Recognition of a Tat pathway signal sequence domain protein by a minibinder

The target, a Tat pathway signal sequence domain protein from Alphaproteobacteria, or possibly one domain of it: MTIHRGKAIAWALLLAMLPGAFAATGAQAADGRLGVELNKLETLSSACRAYLVLSNKTGMAFSDLKLDLVIFDNDGIVARRVAVQGAPVTAGKTTLKVFDIDGVNCDGIGRFLLNGVMTCAAASGGADDCVSLIDTSSRAKAPLIK

The starting minibinder, 69 residues long: DNMTPEEYYEYMRPKFEKFAKEKGLEDKISFKLKDGFLHLKFKEAENVEAIREFLEKYFLDYSMIQVGQ

Here is the predicted structure of the unmutated complex.
């Protein structure tokens, strides 16, 4: 029965025509990031108050997210280093964190550096994995860089 | 020497209600006392800007405040 061999060859050619189906971008539907925006700086009498907006588009909840922030003055010298707990951050939700930087005037701040994530508890991994998910931005005069 | 969360809530609640009404956001933002914390909630992500404005205007003790969507 030799007829079945011709069907096998035709099937092989049809399979070769399917490589164009690799345009499935299903992984991009799960390719969300955690936005950390320096939204506002507010001068207080003896401190600078910072407002961070965390926009969690990762699809994961964070129960621990300790951000290591380094604050530089206008001469590029480290003025302060603060740890900010960003959690809890619900999957797909936005949160606002407020913290004070004691002994610093907001006008004296040149920039913020997200130096890393000190602790992280999410579904996908530890602190190193969490820092790679973060995009930083600023609406304040001082930039927030990573 | 500072206000309790309950005292802060009663002091701030009418200010929040007036602010929400003036902004037309009564159905988008809310202010509640729960479990000893002042909860500021917002329905849509962009409503976070109104919450930030309210906090900036009234200088609340942020240690008693939880803010989230």
């Amino acid at each position: 029965m030799t007829i079945h061999r011709g069907k096998a060859i035709a099937w092989a050619l049809l399979l070769a025509m399917l490589p164009g189906a690799f345009a499935a971008t299903g992984a991009q539907a799960a390719d969300g990031r955690l936005g950390v925006e320096l939204n506002k700086l507010e001068t207080l009498s003896s401190a600078c108050r910072a407002y961070l907006v965390l926009s969690n588009k990762t699809g994961m909840a964070f129960s621990d997210l300790k951000l290591d922030l380094v604050i530089f003055d206008n001469d590029g010298i480290v003025a302060r280093r603060v740890a900010v707990q960003g959690a809890p951050v619900t999957a797909g939700k936005t949160t606002l964190k407020v913290f004070d930087i004691d002994g610093v005037n907001c006008d004296g701040i040149g920039r913020f550096l997200l130096n890393g994530v000190m602790t992280c508890a999410a579904a996908s991994g530890g602190a190193d994995d969490c820092v790679s998910l973060i995009d930083t931005s600023s609406r304040a005069k001082a930039p927030l860089i990573k | 020497d500072n206000m309790t969360p309950e005292e802060y809530y009663e002091y701030m609640r009418p200010k929040f209600e007036k602010f929400a009404k003036e902004k037309g956001l009564e159905d988008k933002i809310s202010f509640k006392l729960k479990d000893g914390f002042l909860h500021l909630k917002f329905k849509e992500a962009e409503n976070v800007e109104a919450i930030r404005e309210f906090l900036e205007k009234y200088f609340l003790d942020y240690s008693m405040i939880q803010v989230g969507q």

The site lies mostly on the target's β-strands. Target residues Tyr51, Val53, Leu96 and Val98 form a largely hydrophobic surface, accompanied by the polar Asn39 and Thr94 and the charged Glu37, Lys40, Glu42, Arg49, Lys93 and Arg139. The binder meets them mainly with its second helix, the following loop, and its third strand and tail. All structures and changes in binding described here come from computation, not measurement. Each candidate is made from the best design so far, called the parent, and is compared with it.

Candidate 1. Q69W changes the binder's last residue, a glutamine that rests against target Lys93 and Thr94 and hydrogen-bonds to the Thr94 backbone through both its main chain and its side chain. The modelled interaction gets weaker, and Gln69 stays. No reliable binding position emerges, so the contacts cannot explain the loss, although an indole may be too bulky to stand in for the amide.

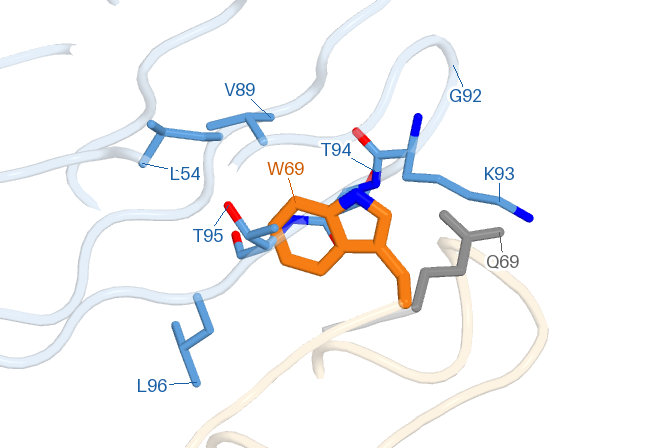
Q69W laid onto the parent's pose, with the old side chain gray, the new one orange, and target residues including Lys93, Thr94 and Leu96 blue. The close-ups each come from a single predicted structure, whose polar contacts are dashed; some don't hold up in repeat predictions, and the text doesn't count them.

Candidate 2. E56R reverses a charge on the binder's second helix, where Glu56 lies against target Lys40 and Glu42 and forms a salt bridge with the lysine. The mutation is predicted to be harmful and is dropped. The binder's placement is again uncertain, but exchanging an attraction to Lys40 for a repulsion is a plausible cause.

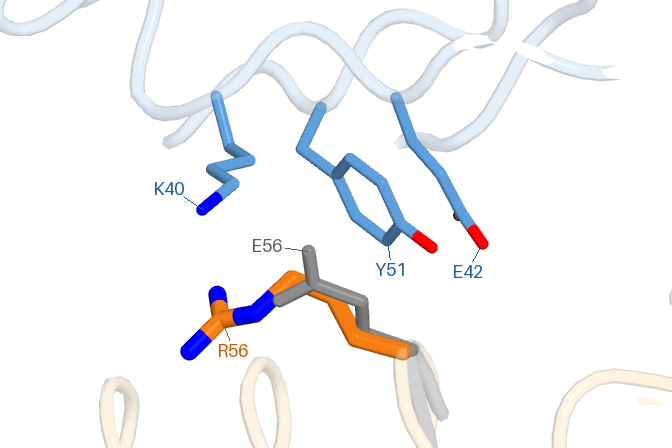
E56R laid onto the parent's pose, beside target Lys40, Glu42 and Tyr51.

Candidate 3. R52I replaces an arginine on the same helix that hydrogen-bonds to target Asn39 and touches Tyr51 and the like-charged Lys40. This candidate comes out far ahead in the prediction and becomes the parent. Ile52 fits against target Asn39, Lys40 and Tyr51 and also reaches Leu96. Relief of the charge repulsion and added hydrophobic contact probably outweigh the lost hydrogen bond.

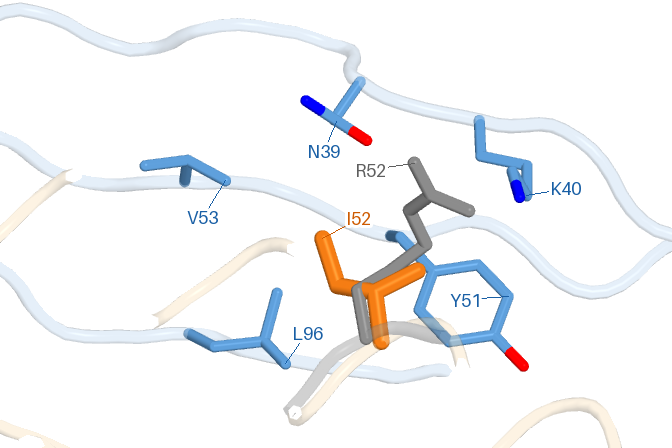
R52I among target Asn39, Lys40, Tyr51, Val53 and Leu96.

Candidate 4. E49R/E56L removes two acids from the helix. Binder Glu49 pairs with target Arg139 and hydrogen-bonds to Asn39, close to Glu37; binder Glu56 pairs with target Lys40, close to Glu42. The combination is predicted to be damaging, and both glutamates remain. Arg49 of the binder finds no lasting partner, Leu56 touches target Glu42 and Tyr51, and Ile52 loses contact with target Lys40. The missing salt bridges may be responsible, but the cost cannot be divided between the mutations.

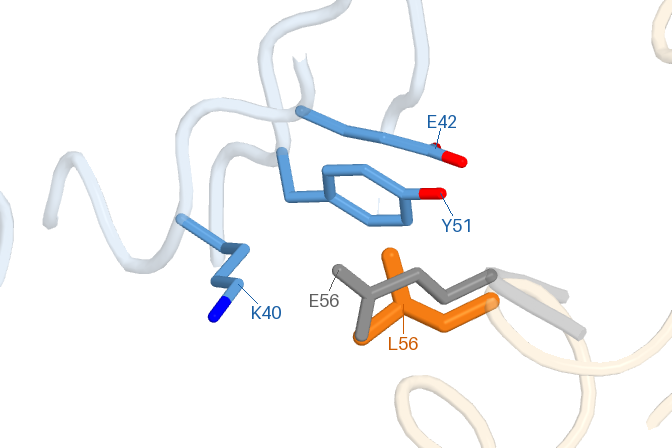
E56L with target Lys40, Glu42 and Tyr51.

Candidate 5. Q69S shortens the binder's terminal glutamine, which leans on target Lys93 and Thr94 and bonds to the latter's backbone. Serine comes out behind in the prediction and is not kept. It preserves the hydrogen bonding to Thr94 but loses the packing against both target residues, which suggests that glutamine's length matters as well as its polarity.

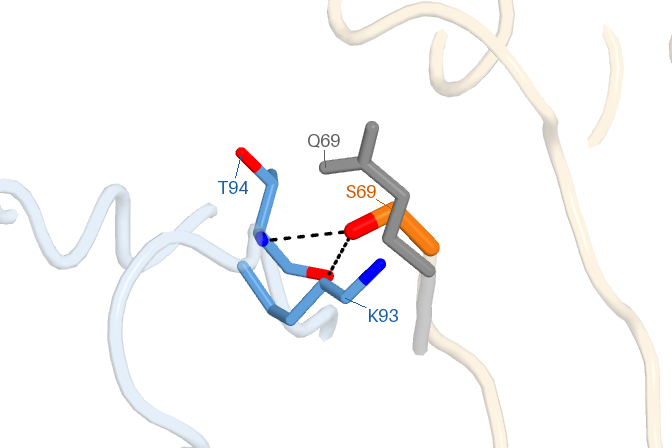
Q69S next to target Lys93 and Thr94.

Candidate 6. A45E puts an acid early in the binder's second helix, where alanine only grazes target Thr94. The modelled interaction is essentially unchanged, and the parent stands. Glu45 lies against Thr94, hydrogen-bonds to it and to target Ser55, and forms a salt bridge with target Lys57. These polar contacts may do no more than repay the cost of displacing water and ordering a flexible side chain.

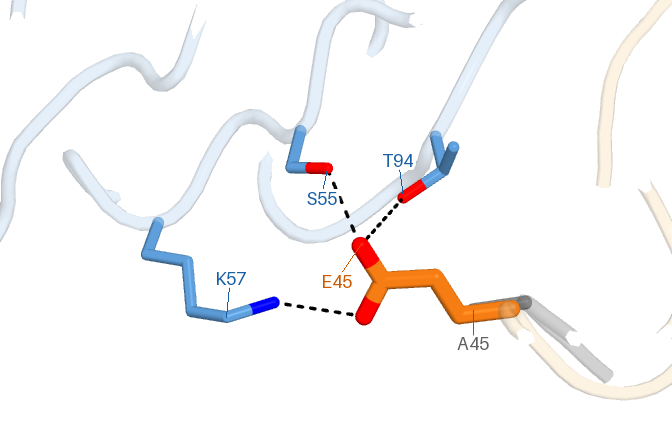
A45E with target Ser55, Lys57 and Thr94.

Candidate 7. A45Q/E56K changes the same alanine, at the fringe of target Thr94, together with the glutamate that pairs with target Lys40. The modelled interaction gets much weaker, and neither mutation is retained. Gln45 touches target Thr94 and hydrogen-bonds to it and Ser55, while Lys56 lies against target Lys40 and Glu42. A positive charge beside Lys40 is the likelier culprit, in keeping with E56R, although this pair does not isolate it.

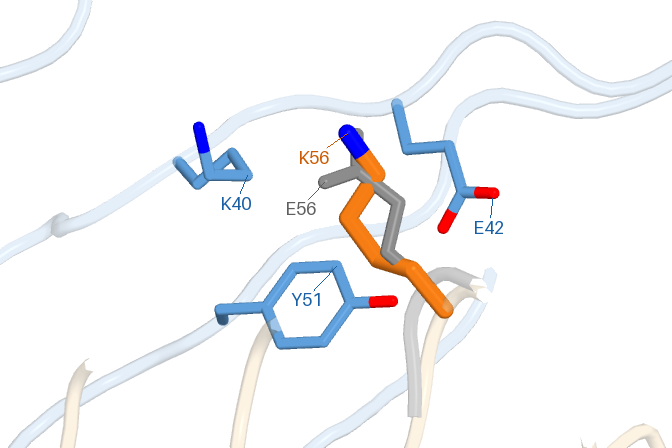
E56K near target Lys40, Glu42 and Tyr51.

Candidate 8. I52V/L55W redistributes bulk along the helix. Binder Ile52 contacts target Asn39, Lys40, Tyr51 and Leu96, whereas binder Leu55 only brushes Tyr51, Leu96 and Val98. The pair is predicted to be harmful and is set aside. Val52 no longer reaches Asn39, Trp55 presses on Tyr51 and Val98, and binder Tyr62 loses its packing against target Arg49. Valine may underfill its place, tryptophan may disturb the nearby loop, or both.

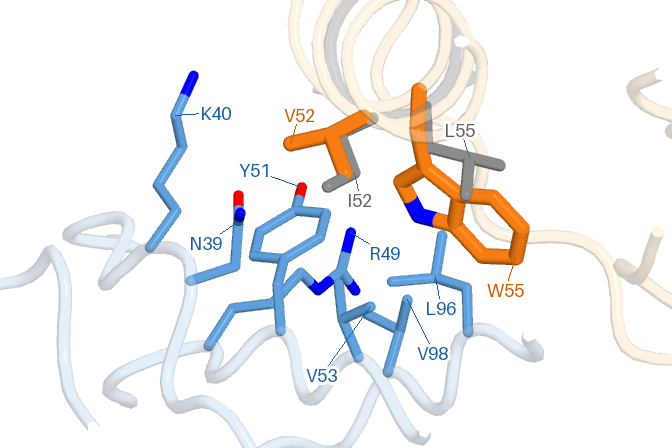
I52V/L55W with target Asn39, Lys40, Arg49, Tyr51, Leu96 and Val98.

Candidate 9. Y62P alters the binder loop after the helix, where tyrosine lies against target Arg49 and Val98 and hydrogen-bonds to the arginine. The mutation is predicted to be advantageous and joins R52I in the parent. Pro62 still touches both target residues, without the hydrogen bond. The contacts alone do not explain the gain; proline's restricted backbone may hold the loop in a shape suited to the site.

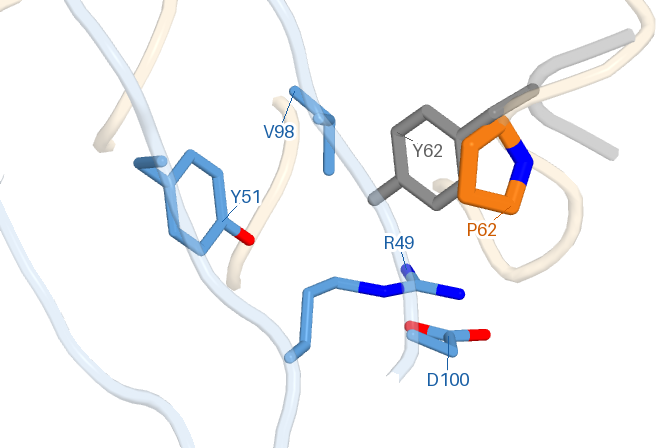
Y62P beside target Arg49, Tyr51, Val98 and Asp100.

Candidate 10. A45E is now made in the parent carrying Pro62, where Ala45 still scarcely meets target Thr94. It is predicted to be tolerated, with no clear gain, so alanine stays. The glutamate again hydrogen-bonds to target Ser55 and Thr94 and pairs with Lys57, supporting the inference that these polar contacts cost about as much as they return.

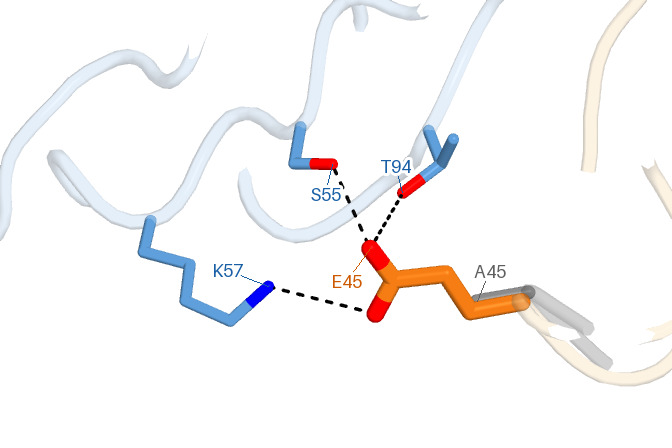
A45E near target Ser55, Lys57 and Thr94.

Candidate 11. F42Y adds a hydroxyl to a phenylalanine on the binder's second strand that sits against target Thr94. The candidate comes out behind in the prediction, leaving Phe42 in place. Tyr42 keeps the contact and adds a hydrogen bond to the Thr94 backbone, so no lost contact accounts for the result. Stripping water from the hydroxyl may cost more than the new bond supplies.

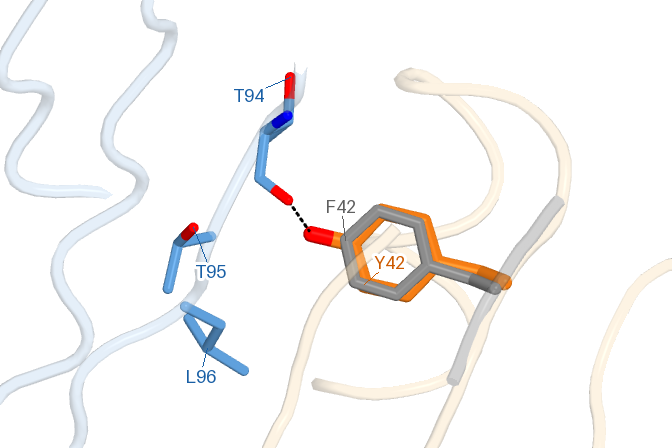
F42Y alongside target Thr94, Thr95 and Leu96.

Candidate 12. F59K/L60Y changes neighbors in the binder loop. In the parent, Phe59 makes only glancing contact with target Arg49, and Leu60 hydrogen-bonds to that arginine through its backbone. The modelled interaction gets stronger, and both mutations are carried forward. Tyr60 keeps the backbone bond, settles against target Arg49 and Val98, and hydrogen-bonds to target Tyr51. Lys59 has no persistent contact, and binder Glu56 stops touching target Glu42. The tyrosine's ring and hydroxyl offer a likely explanation, but neither mutation is tested alone.

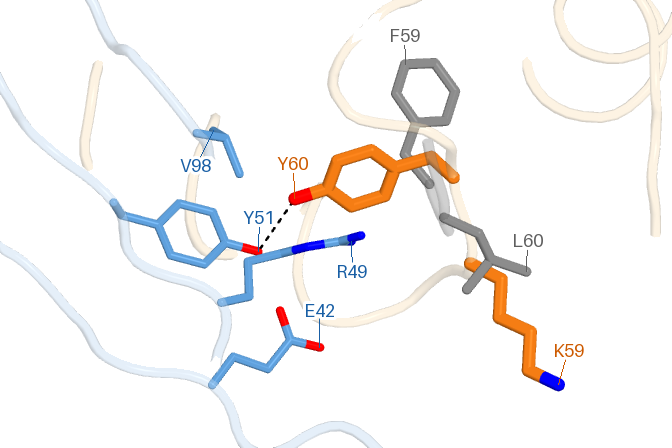
F59K/L60Y with target Glu42, Arg49, Tyr51 and Val98.

Candidate 13. L55A trims a leucine on the binder helix that now rests on target Tyr51. The mutation is predicted to be damaging, and leucine is retained. Ala55 hardly reaches Tyr51, binder Val48 parts from target Leu96, and binder Tyr60 loses both its packing against target Arg49 and its bond to Tyr51. Binder Glu56 regains contact with target Glu42. The leucine appears to support its neighbors' fit as well as making its own contact.

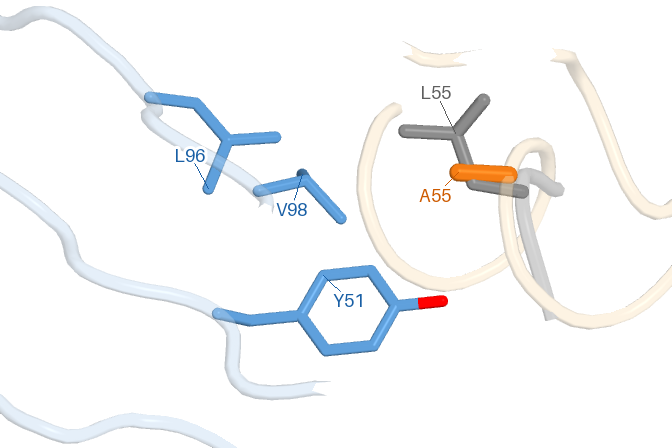
L55A facing target Tyr51, Leu96 and Val98.

Candidate 14. E49D shortens the binder acid that pairs with target Arg139, bonds to Asn39 and lies near Glu37. The candidate comes out about level in the prediction, and the parent is unchanged. Asp49 keeps only the salt bridge. Losing the hydrogen bond may be offset by withdrawing from the like charge of Glu37.

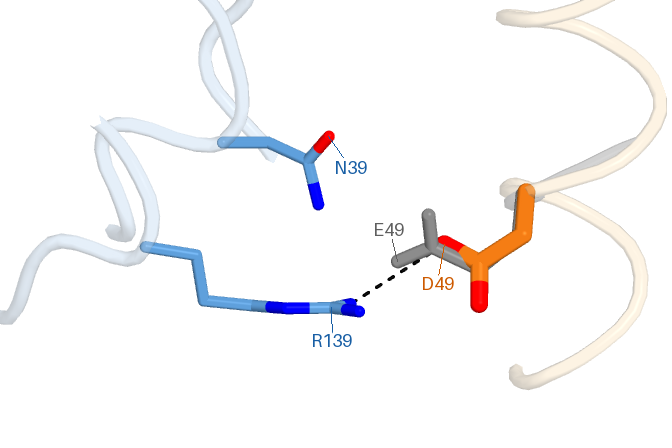
E49D with target Asn39 and Arg139.

Candidate 15. F42M exchanges the binder's aromatic ring against target Thr94 for a flexible, nonpolar chain. It is predicted to be harmless but offers no advantage, so Phe42 stays. Met42 maintains the contact, and binder Ala45 now also meets Thr94. Taken with F42Y, this suggests that nonpolar character matters more here than aromaticity.

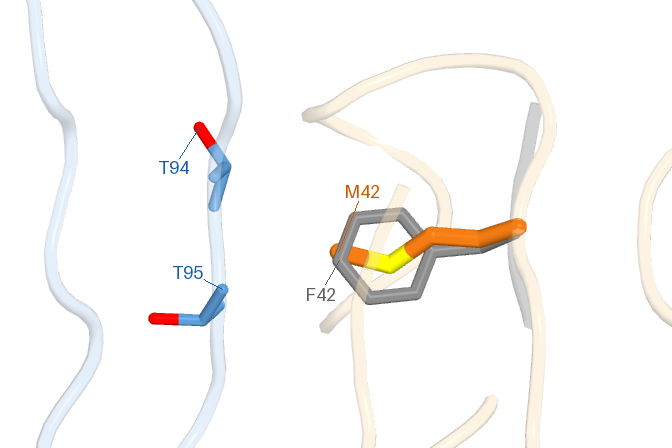
F42M beside target Thr94 and Thr95.

Candidate 16. E49Y removes the charge from the binder glutamate that bridges to target Arg139 and bonds to Asn39, near Glu37. The modelled interaction stays about as strong, and the parent keeps Glu49. Tyr49 lies against Asn39 and Arg139 and hydrogen-bonds to Glu37, while binder Val48 trades contact with target Leu96 for Thr94. The salt bridge seems replaceable when other contacts compensate and the repulsion from Glu37 disappears.

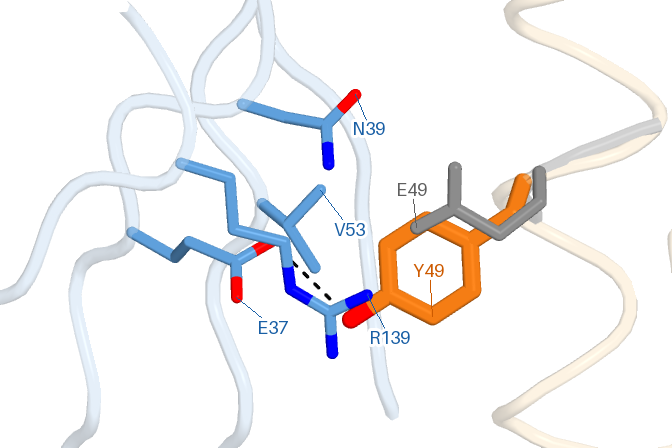
E49Y among target Glu37, Asn39, Val53 and Arg139.

Candidate 17. V67E places an acid in the binder's third strand, where valine lies against target Leu96 and pairs with it backbone to backbone. The mutation is predicted to be severely damaging and is discarded. Glu67 holds no stable contact and the binder shifts. Tyr60 loses its bond to target Tyr51 and Pro62 leaves target Val98, though Glu56 now touches target Glu42. A charge probably sits poorly against leucine, and glutamate also favors a strand less than valine does.

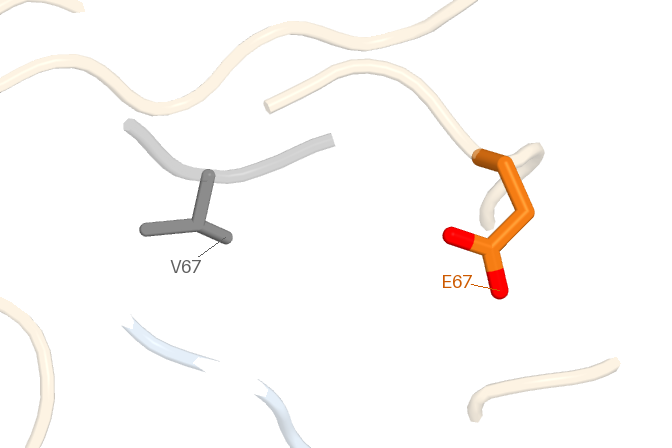
V67E with the parent laid onto the new pose and no target residue near enough to be drawn.

Candidate 18. Y60W/Q69L changes the binder's loop tyrosine, which engages target Arg49, Tyr51 and Val98, and its terminal glutamine, which engages target Lys93 and Thr94. The candidate comes out far behind in the prediction and is not adopted. Its position on the target is too uncertain for contacts to be read. Losing the tyrosine hydroxyl or the glutamine amide could each contribute, and their effects cannot be separated.

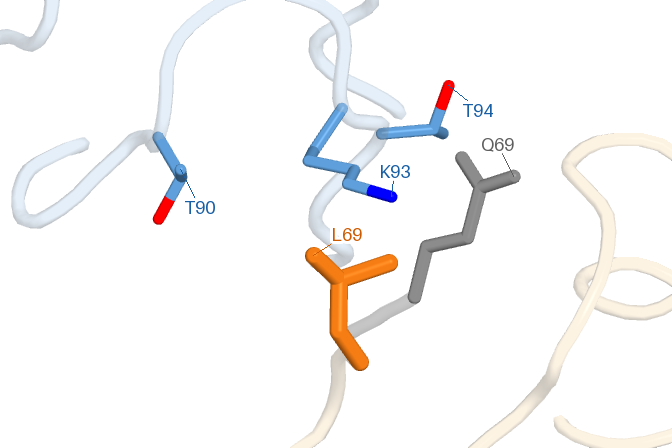
Q69L near target Thr90, Lys93 and Thr94.

The best design overall is candidate 12, which carries R52I/F59K/L60Y/Y62P. It comes out far ahead of the starting binder in the prediction, and its interface is modelled with confidence.

Its sequence: DNMTPEEYYEYMRPKFEKFAKEKGLEDKISFKLKDGFLHLKFKEAENVEAIIEFLEKYKYDPSMIQVGQ

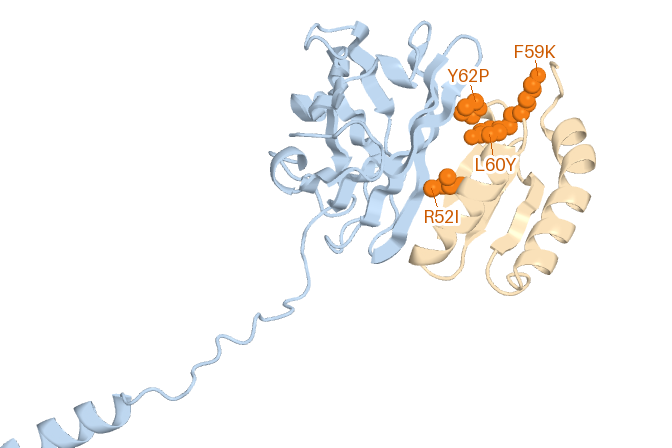
The whole final complex, with the target pale blue, the binder pale orange, and side chains that differ from the start as orange spheres.

The predictions favor a binder that covers the target's hydrophobic surface with well-fitted nonpolar side chains. On the helix, Val48 meets target Val53 and Leu96, Ile52 spans target Tyr51 and Leu96 without bringing a positive charge to Lys40, and Leu55 rests on Tyr51. In the loop, they favor Pro62 and Tyr60, the latter introduced together with Lys59, against target Arg49 and Val98. Val67 appears to anchor the third strand along target Leu96.

Among the binder's polar residues, the predictions favor an acid at 56, opposite target Lys40, and a glutamine at 69, which both packs and hydrogen-bonds at target Thr94. There is more freedom elsewhere on the binder: position 49 accepts glutamate, aspartate or tyrosine, 45 accepts alanine or glutamate, and 42 accepts phenylalanine or methionine. The changes expected to weaken binding include arginine at 52, a positive charge at 56, an acid at 67, alanine at 55, tyrosine at 42, and a much smaller or larger residue at 69. At this site, an extra hydrogen bond or salt bridge does not by itself ensure stronger predicted binding.